Student: The target is a bacterial anti-sigma factor antagonist. Its sequence is MDIKVSISDKVARMSLGGRFDFSAHKEFRDTTEQLLLRDEVSELDVDLAAVNYVDSSALGMLLMLRDKARNARREIRLSRCSPPVRQVLDIANFGKLFRIE

The starting nanobody is EVQLVESGGGLVQPGGSLRLSCAASRFGFLFLFLYWVRQAPGKGLEWVSEINSFTGDTKYPDSVKGRFTISRDNAKNTLYLQMNSLRPEDTAVYYCAAQGLVLSGGKPSLGSEYRGQGTLVTVSS

Computed backbone of the complex, before any changes:
């Protein structure tokens, strides 16, 4: 999985590409922890447009990120979900947990 | 690999209570659904409770609603079933199970189901 980060207007956009599963956990954790240490970042935007594989472990990693962001007083959103990715989020009822745009 | 081990079964009188436990080598958020099924003597599998591991939402069939409570402790990788007001028809082997959600290029589907070896609950005078 590729993670590309851009920061603009206090939003760190994390563009995930390819296979989002547990094999990506170290890179995902390390990237998100570094972003949450940056004072200029007030919101994380997890951009899912290029994700073509996602499973329950990836959803769990998003939930852990949500908890970390909340403890660090940062906002988080999920964005640019393809229809099949959005269906995964709907089946998991992630709208209860995340702002999805 | 994930291994599930149930415990807490035994003999109990009608109206009694038992708490079943399911220890996993790892749960975490690897699975979307955690659940209990049971198999009474000579019967098929019957679903008796489910929890969404992300939201905490629970579901029960009418046969056990109000009497059974599913819960989990993620720190201990343990799933629980609290069974109250037990009836003779609750006699069964109880299995815990876990199932993930997978998207692989198409429509989302349920992943592999993991199920333990079961624990026997007997409700009898």
């Amino acid at each position: 999985m590729d993670i590309k980060v851009s920061i603009s207007d206090k939003v760190a956009r994390m563009s995930l590409g390819g296979r989002f599963d547990f094999s990506a956990h170290k890179e995902f954790r390390d990237t998100t922890e570094q972003l949450l240490l940056r004072d200029e970042v007030s919101e994380l935007d997890v951009d899912l447009a290029a994700v073509n594989y996602v499973d329950s472990s990836a959803l769990g990693m998003l939930l852990m990120l949500r908890d970390k962001a909340r403890n660090a007083r940062r906002e988080i959103r999920l964005s640019r979900c393809s229809p099949p990715v959005r269906q995964v989020l709907d089946i998991a009822n992630f709208g209860k947990l995340f702002r999805i745009e | 690999e994930v291994q599930l081990v149930e415990s807490g079964g035994g003999l109990v009188q009608p109206g009694g209570s038992l708490r079943l436990s399911c220890a996993a080598s790892r749960f975490g958020f690897l699975f979307l659904f955690l659940y209990w099924v049971r198999q009474a003597p000579g019967k098929g599998l019957e679903w008796v409770s489910e929890i969404n591991s992300f939201t905490g939402d629970t579901k029960y069939p009418d046969s056990v609603k109000g009497r059974f409570t599913i819960s989990r402790d993620n720190a201990k990788n343990t799933l629980y079933l609290q069974m109250n007001s037990l009836r003779p028809e609750d006699t069964a082997v109880y299995y815990c199970a876990a199932q993930g959600l997978v998207l692989s290029g198409g429509k989302p589907s349920l992943g592999s189901e993991y199920r333990g070896q079961g624990t026997l609950v007997t409700v009898s005078s």

Where does it sit?

Tutor: On a largely helical, hydrophobic surface including target Leu59, Leu63, Val88, Ile91 and Phe94, beside a loop carrying Tyr53 to Asp55. All structures and binding outcomes here are computed, not measured. Numbering runs sequentially along each chain, and swaps are always in the nanobody.

Student: Phe54 in CDR2 touches target Ser56, Leu59, Gly60, Leu63 and Phe94, while Val102 in CDR3 meets target Asp55. What about phenylalanine 54 to tyrosine with valine 102 to isoleucine?

Tutor: Predicted affinity falls sharply, and no reliable complex emerges. The added hydroxyl may suit that greasy patch poorly, though either swap could be responsible.

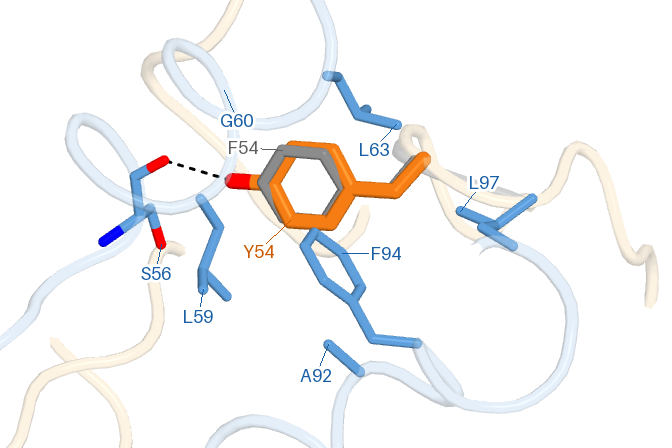
Phenylalanine 54 to tyrosine near target Leu59, Leu63 and Phe94, with the old side chain gray, the new orange and target residues blue. Only one of the repeated predictions is pictured each time, with dashes for its possible hydrogen bonds; the discussion ignores those that don't recur across predictions.

Student: Thr55 rests against target Asn93, Lys96 and Leu97; Asp57 hydrogen-bonds to that asparagine and forms a salt bridge with the lysine. What of threonine 55 to aspartate with aspartate 57 to glycine?

Tutor: The calculation strongly disfavors this mutant and cannot place it with confidence. Moving the charge probably sacrifices the salt bridge and puts a carboxylate against leucine.

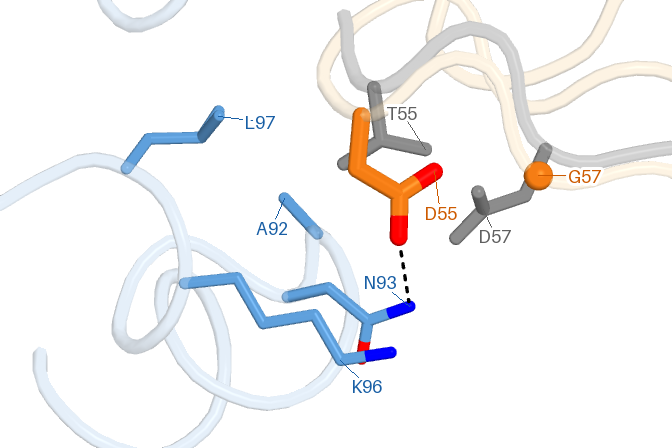
Threonine 55 to aspartate and aspartate 57 to glycine, by target Asn93, Lys96 and Leu97.

Student: Phe29 in CDR1 contacts target Gly60 and Met64. How about phenylalanine 29 to tyrosine, plus valine 102 to tyrosine beside target Asp55?

Tutor: It is predicted to bind better and becomes the best design so far. Tyr29 also reaches target Leu63, and Tyr102 still meets Asp55. Binder Leu103 takes over target Tyr53 from Ser104 but leaves target Val85. Broader helix coverage may help, though neither swap is isolated.

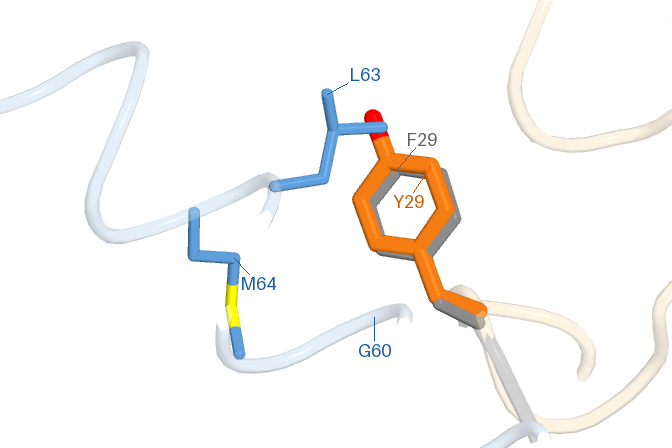
Phenylalanine 29 to tyrosine, by target Gly60, Leu63 and Met64.

Student: Building on that, take phenylalanine 31 to leucine and threonine 55 to methionine. Phe31 only grazes target Ser56, while Thr55 lies against target Asn93, Lys96 and Leu97.

Tutor: Computed binding goes down steeply, leaving no dependable placement. Methionine may be too long there, or Phe31 may support its own loop.

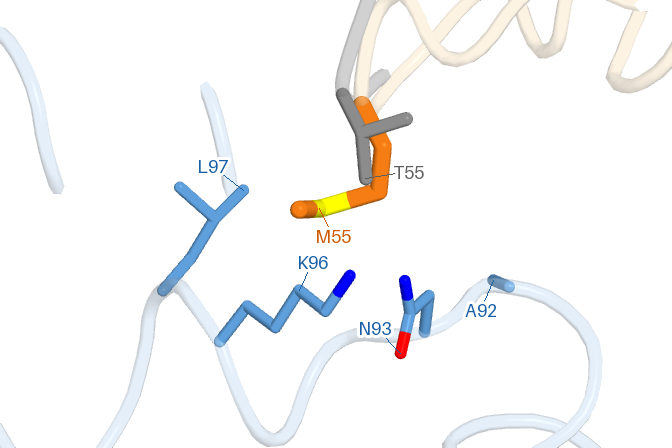
Threonine 55 to methionine, by target Asn93, Lys96 and Leu97.

Student: And phenylalanine 31 to asparagine at the rim, with phenylalanine 54 to tyrosine in the hydrophobic patch?

Tutor: That is predicted to bind far worse, with no settled pose. Both swaps add polarity, which is plausibly costly where a ring is shielded from water.

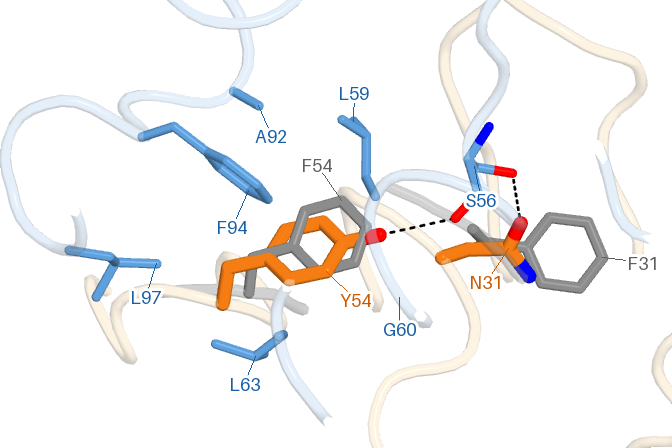
Phenylalanine 54 to tyrosine and phenylalanine 31 to asparagine, by target Ser56, Leu59 and Phe94.

Student: Binder Asn52 hydrogen-bonds to the backbone of target Ala92. What if asparagine 52 to arginine accompanies phenylalanine 54 to tyrosine?

Tutor: The modelled interface deteriorates badly, and its geometry becomes uncertain. Arginine is probably too long to keep that bond, but every mutant with Tyr54 has fared similarly.

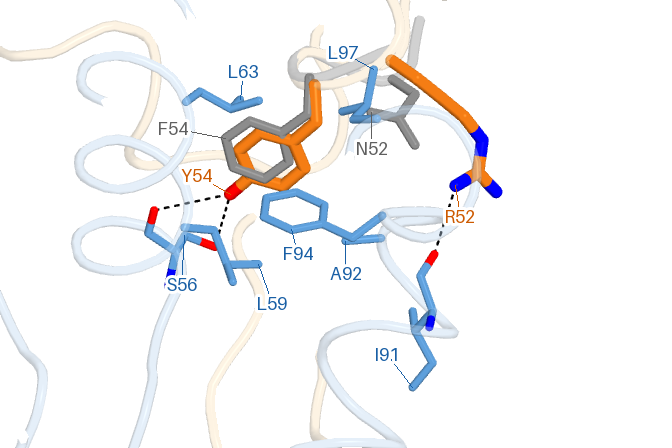
Phenylalanine 54 to tyrosine and asparagine 52 to arginine, by target Leu59, Ala92 and Phe94.

Student: Binder Ser53 has no lasting target contact, and Tyr102 meets target Asp55. What about serine 53 to threonine with tyrosine 102 to valine?

Tutor: Predicted affinity falls a long way. Thr53 stays off the target, Val102 shifts to target Tyr53, and binder Leu101 loses one hydrogen bond to target Ser56. The loops may be subtly displaced.

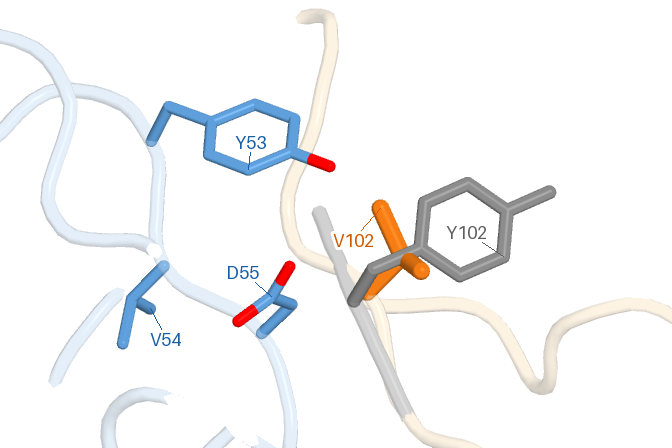
Tyrosine 102 to valine, by target Tyr53, Val54 and Asp55.

Student: Pro108 covers target Gln87, Val88 and Ile91. Suppose tyrosine 102 to valine comes with proline 108 to valine instead?

Tutor: Computed binding is about unchanged, so the best design so far stands. Val102 again meets target Tyr53, while Val108 keeps target Gln87 and Val88 but loses Ile91. Another compact hydrophobic residue seems tolerable here.

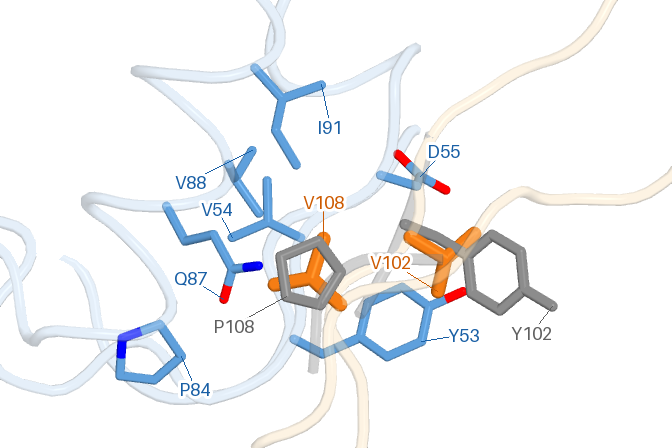
Proline 108 to valine and tyrosine 102 to valine, by target Tyr53, Gln87 and Val88.

Student: Gly100 skims target Ser56. Leu101 hydrogen-bonds to that serine through its backbone and nestles against target Val88 and Ile91. How do glycine 100 to histidine and leucine 101 to phenylalanine fare?

Tutor: They are heavily disfavored by the calculation, which finds no convincing arrangement. Two rings may crowd a stretch that must approach closely to pair backbones.

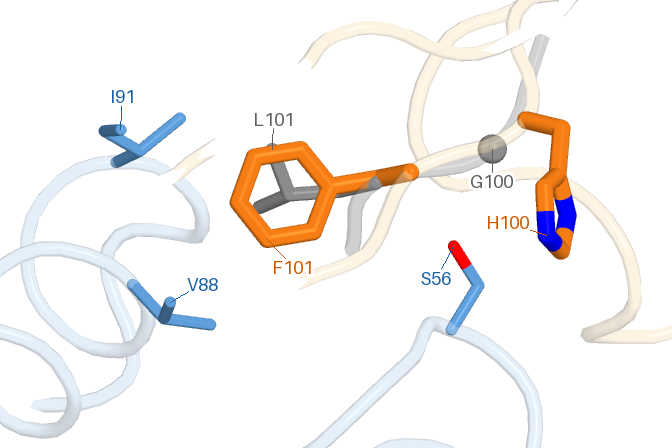
Leucine 101 to phenylalanine and glycine 100 to histidine, by target Ser56, Val88 and Ile91.

Student: Tyr29 and Phe54 both touch target Gly60 and Leu63. What about tyrosine 29 to valine with phenylalanine 54 to asparagine?

Tutor: The mutant is predicted to bind much worse and has no trustworthy pose. Removing both rings probably strips away much of the hydrophobic packing.

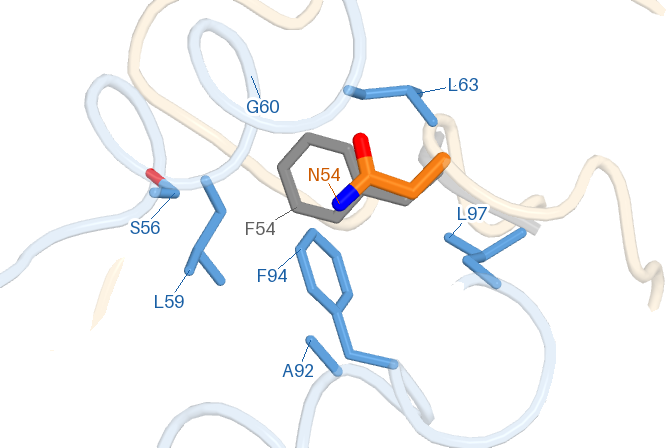
Phenylalanine 54 to asparagine, overlaid on the earlier design's pose, by target Leu59, Leu63 and Phe94.

Student: Consider phenylalanine 31 to leucine near target Ser56, with tyrosine 102 to isoleucine at target Asp55.

Tutor: Computed binding goes far down, with no clear docking position. The few contacts involved don't explain so large a loss; loop shape might.

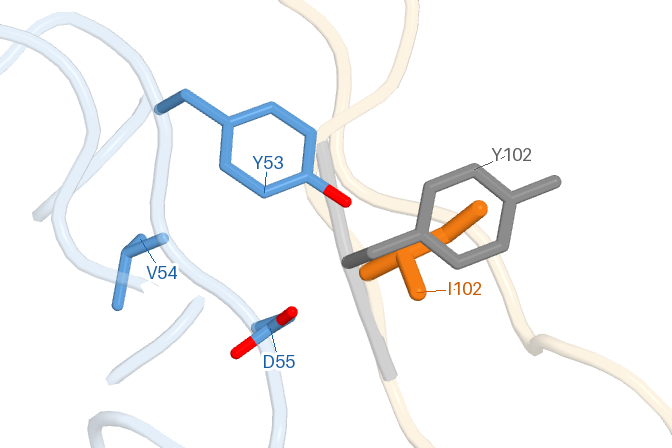
Tyrosine 102 to isoleucine, by target Tyr53, Val54 and Asp55.

Student: What about phenylalanine 31 to tyrosine, plus aspartate 57 to serine at the salt bridge with target Lys96?

Tutor: Predicted affinity falls greatly. Tyr31 still just brushes target Ser56, while Ser57 makes no lasting contact. Losing the charge pair is a likely cause, though Tyr31 may contribute.

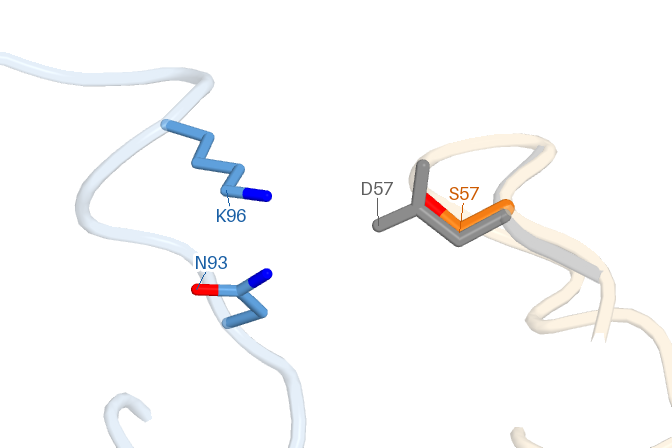
Aspartate 57 to serine, by target Asn93 and Lys96.

Student: Leu32 leans on target Ala92. And if leucine 32 to isoleucine joins aspartate 57 to tryptophan, at that same bridge?

Tutor: The modelled interface deteriorates severely, leaving the placement unresolved. Tryptophan cannot supply the negative charge, and isoleucine's branching near the backbone may add strain.

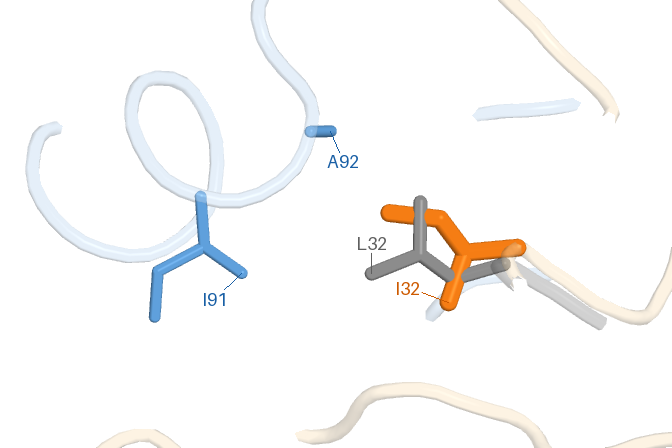
Leucine 32 to isoleucine, by target Ile91 and Ala92.

Student: Where CDR3 meets target Ser56, Val88 and Ile91, what do glycine 100 to phenylalanine and leucine 101 to aspartate do?

Tutor: They are predicted to make binding far worse, and no credible complex forms. Burying a charge against hydrophobic residues is probably costly, and the ring may lack room.

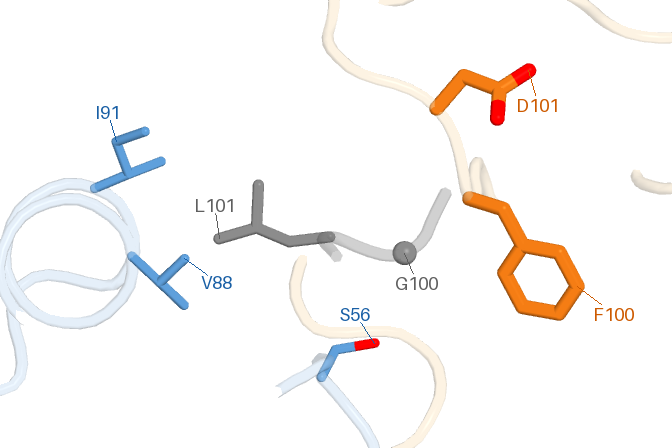
Leucine 101 to aspartate and glycine 100 to phenylalanine, overlaid on the earlier design's pose, by target Ser56, Val88 and Ile91.

Student: Leu101 and Pro108 share target Val88 and Ile91. How about leucine 101 to tyrosine with proline 108 to arginine?

Tutor: This pair is strongly disfavored by the calculation, with no reliable pose. Larger, more polar side chains likely fit that nonpolar surface poorly.

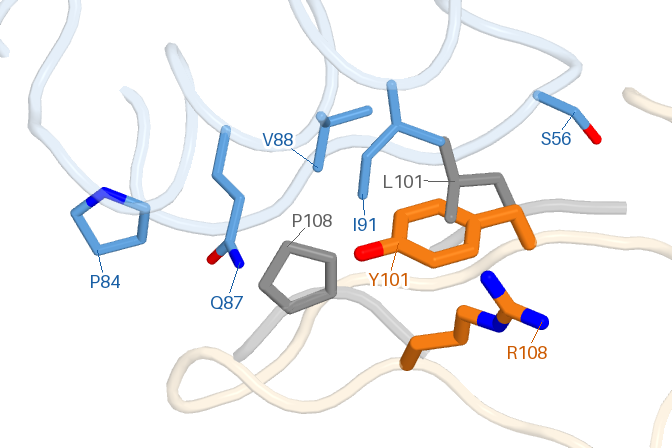
Leucine 101 to tyrosine and proline 108 to arginine, by target Gln87, Val88 and Ile91.

Student: Leu30's backbone hydrogen-bonds to target Ser56, and Gln99 has no regular target contact. What of leucine 30 to asparagine with glutamine 99 to arginine?

Tutor: Predicted affinity rises, making this the best design so far. Asn30 keeps the backbone bond and Arg99 finds no steady partner on the target, so the contacts don't explain the gain.

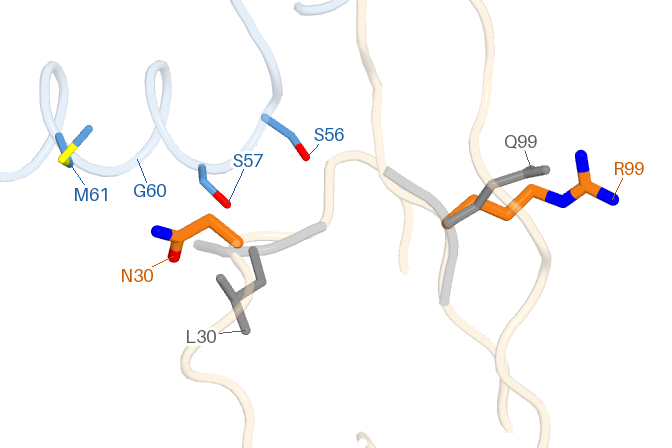
Leucine 30 to asparagine and glutamine 99 to arginine, with target Ser56, Ser57, Gly60 and Met61.

Student: From there, take tyrosine 102 to valine and serine 104 to glutamate. Tyr102 touches target Asp55, while Ser104 has no consistent contact.

Tutor: Computed binding goes down. Val102 touches target Tyr53 and Asp55, and Glu104 also reaches Tyr53, so extra contacts need not help. A new negative charge near that aspartate, or the missing ring, may outweigh them.

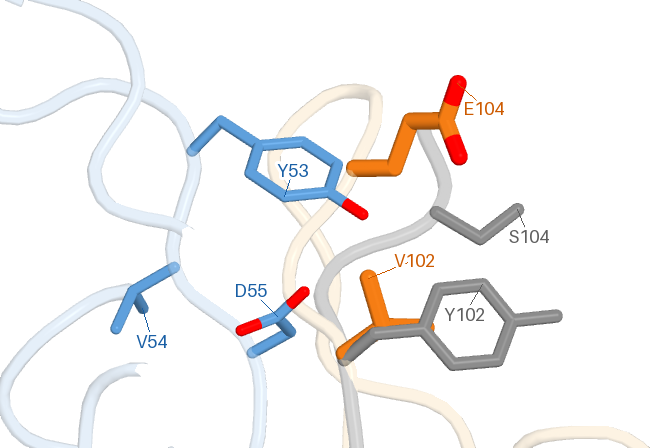
Tyrosine 102 to valine and serine 104 to glutamate, by target Tyr53 and Asp55.

Student: Gly106 hardly reaches target Pro84. What about glycine 106 to serine, with phenylalanine 54 to valine in the hydrophobic patch?

Tutor: The mutant is predicted to bind much worse. Ser106 meets target Pro84, and the new valine touches target Ala92, Phe94 and Leu97 but abandons the helix carrying Leu59 and Leu63. Binder Asn52 also loses its hydrogen bond. Valine seems too short to span the patch.

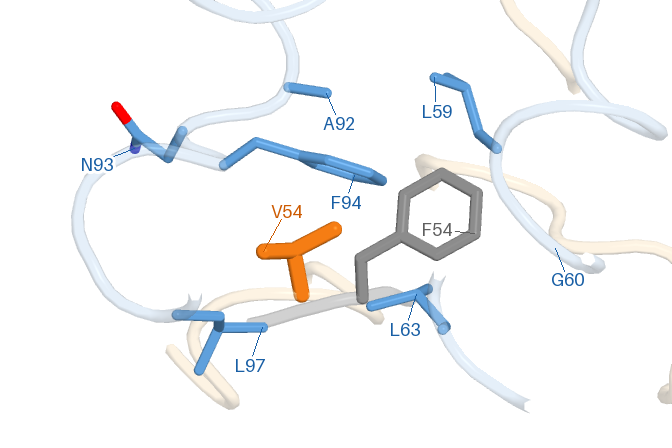
Phenylalanine 54 to valine, by target Leu59, Leu63, Ala92 and Phe94.

Student: And leucine 32 to alanine, at target Ala92, with glycine 106 to isoleucine near target Pro84?

Tutor: The modelled interface improves, and both swaps are kept. Ile106 settles against target Pro84, while Ala32 merely grazes target Ser56. Binder Phe54 and Leu101 now reach target Ala92, and binder Phe33 meets target Ile91, though some packing on target Gly60 and Val54 goes. The smaller alanine may let its neighbors close in while isoleucine extends the interface.

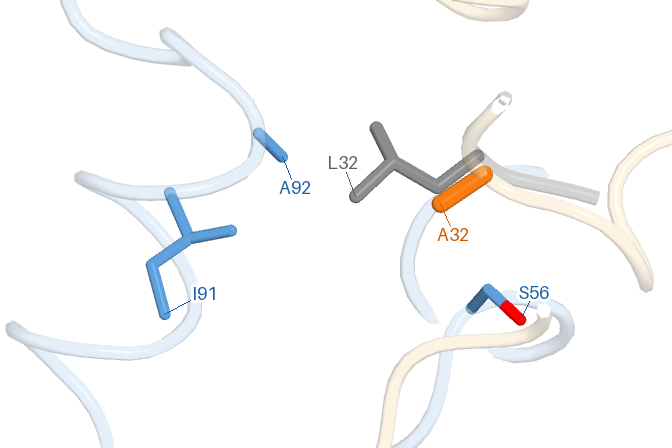
Leucine 32 to alanine, by target Ser56, Ile91 and Ala92.

Student: Which design comes out best overall?

Tutor: That one, with Tyr29, Asn30, Ala32, Arg99, Tyr102 and Ile106. It is predicted to bind far better than the start, with a confidently modelled interface. Its sequence is EVQLVESGGGLVQPGGSLRLSCAASRFGYNFAFLYWVRQAPGKGLEWVSEINSFTGDTKYPDSVKGRFTISRDNAKNTLYLQMNSLRPEDTAVYYCAARGLYLSGIKPSLGSEYRGQGTLVTVSS

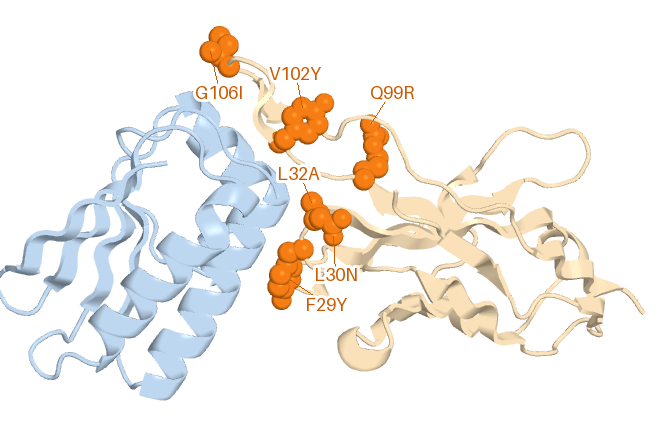
The whole final complex, target pale blue and nanobody pale orange, with side chains that differ from the start as orange spheres.

Student: So what does this target want from a binder?

Tutor: The predictions favor two hydrophobic anchors: binder Phe54 spanning target Leu59, Leu63 and Phe94, and binder Leu101 against target Val88 and Ile91. Around them, they favor the nanobody's aromatic Tyr29 and Tyr102, small Ala32 and Thr55, and nonpolar Leu103, Ile106 and Pro108. Polar contacts appear to align the loops: the backbones of binder Leu101 and Leu103 pair with target Ser56 and Val54, binder Asn52 bonds to target Ala92, and binder Asp57 offers a negative charge to target Lys96.

They disfavor mutants that shrink binder position 54 or make it polar, remove the acid at 57, put bulk or charge at 100 and 101, or replace Phe31 despite its faint contact. Because the swaps come in pairs, each single-position preference remains an inference.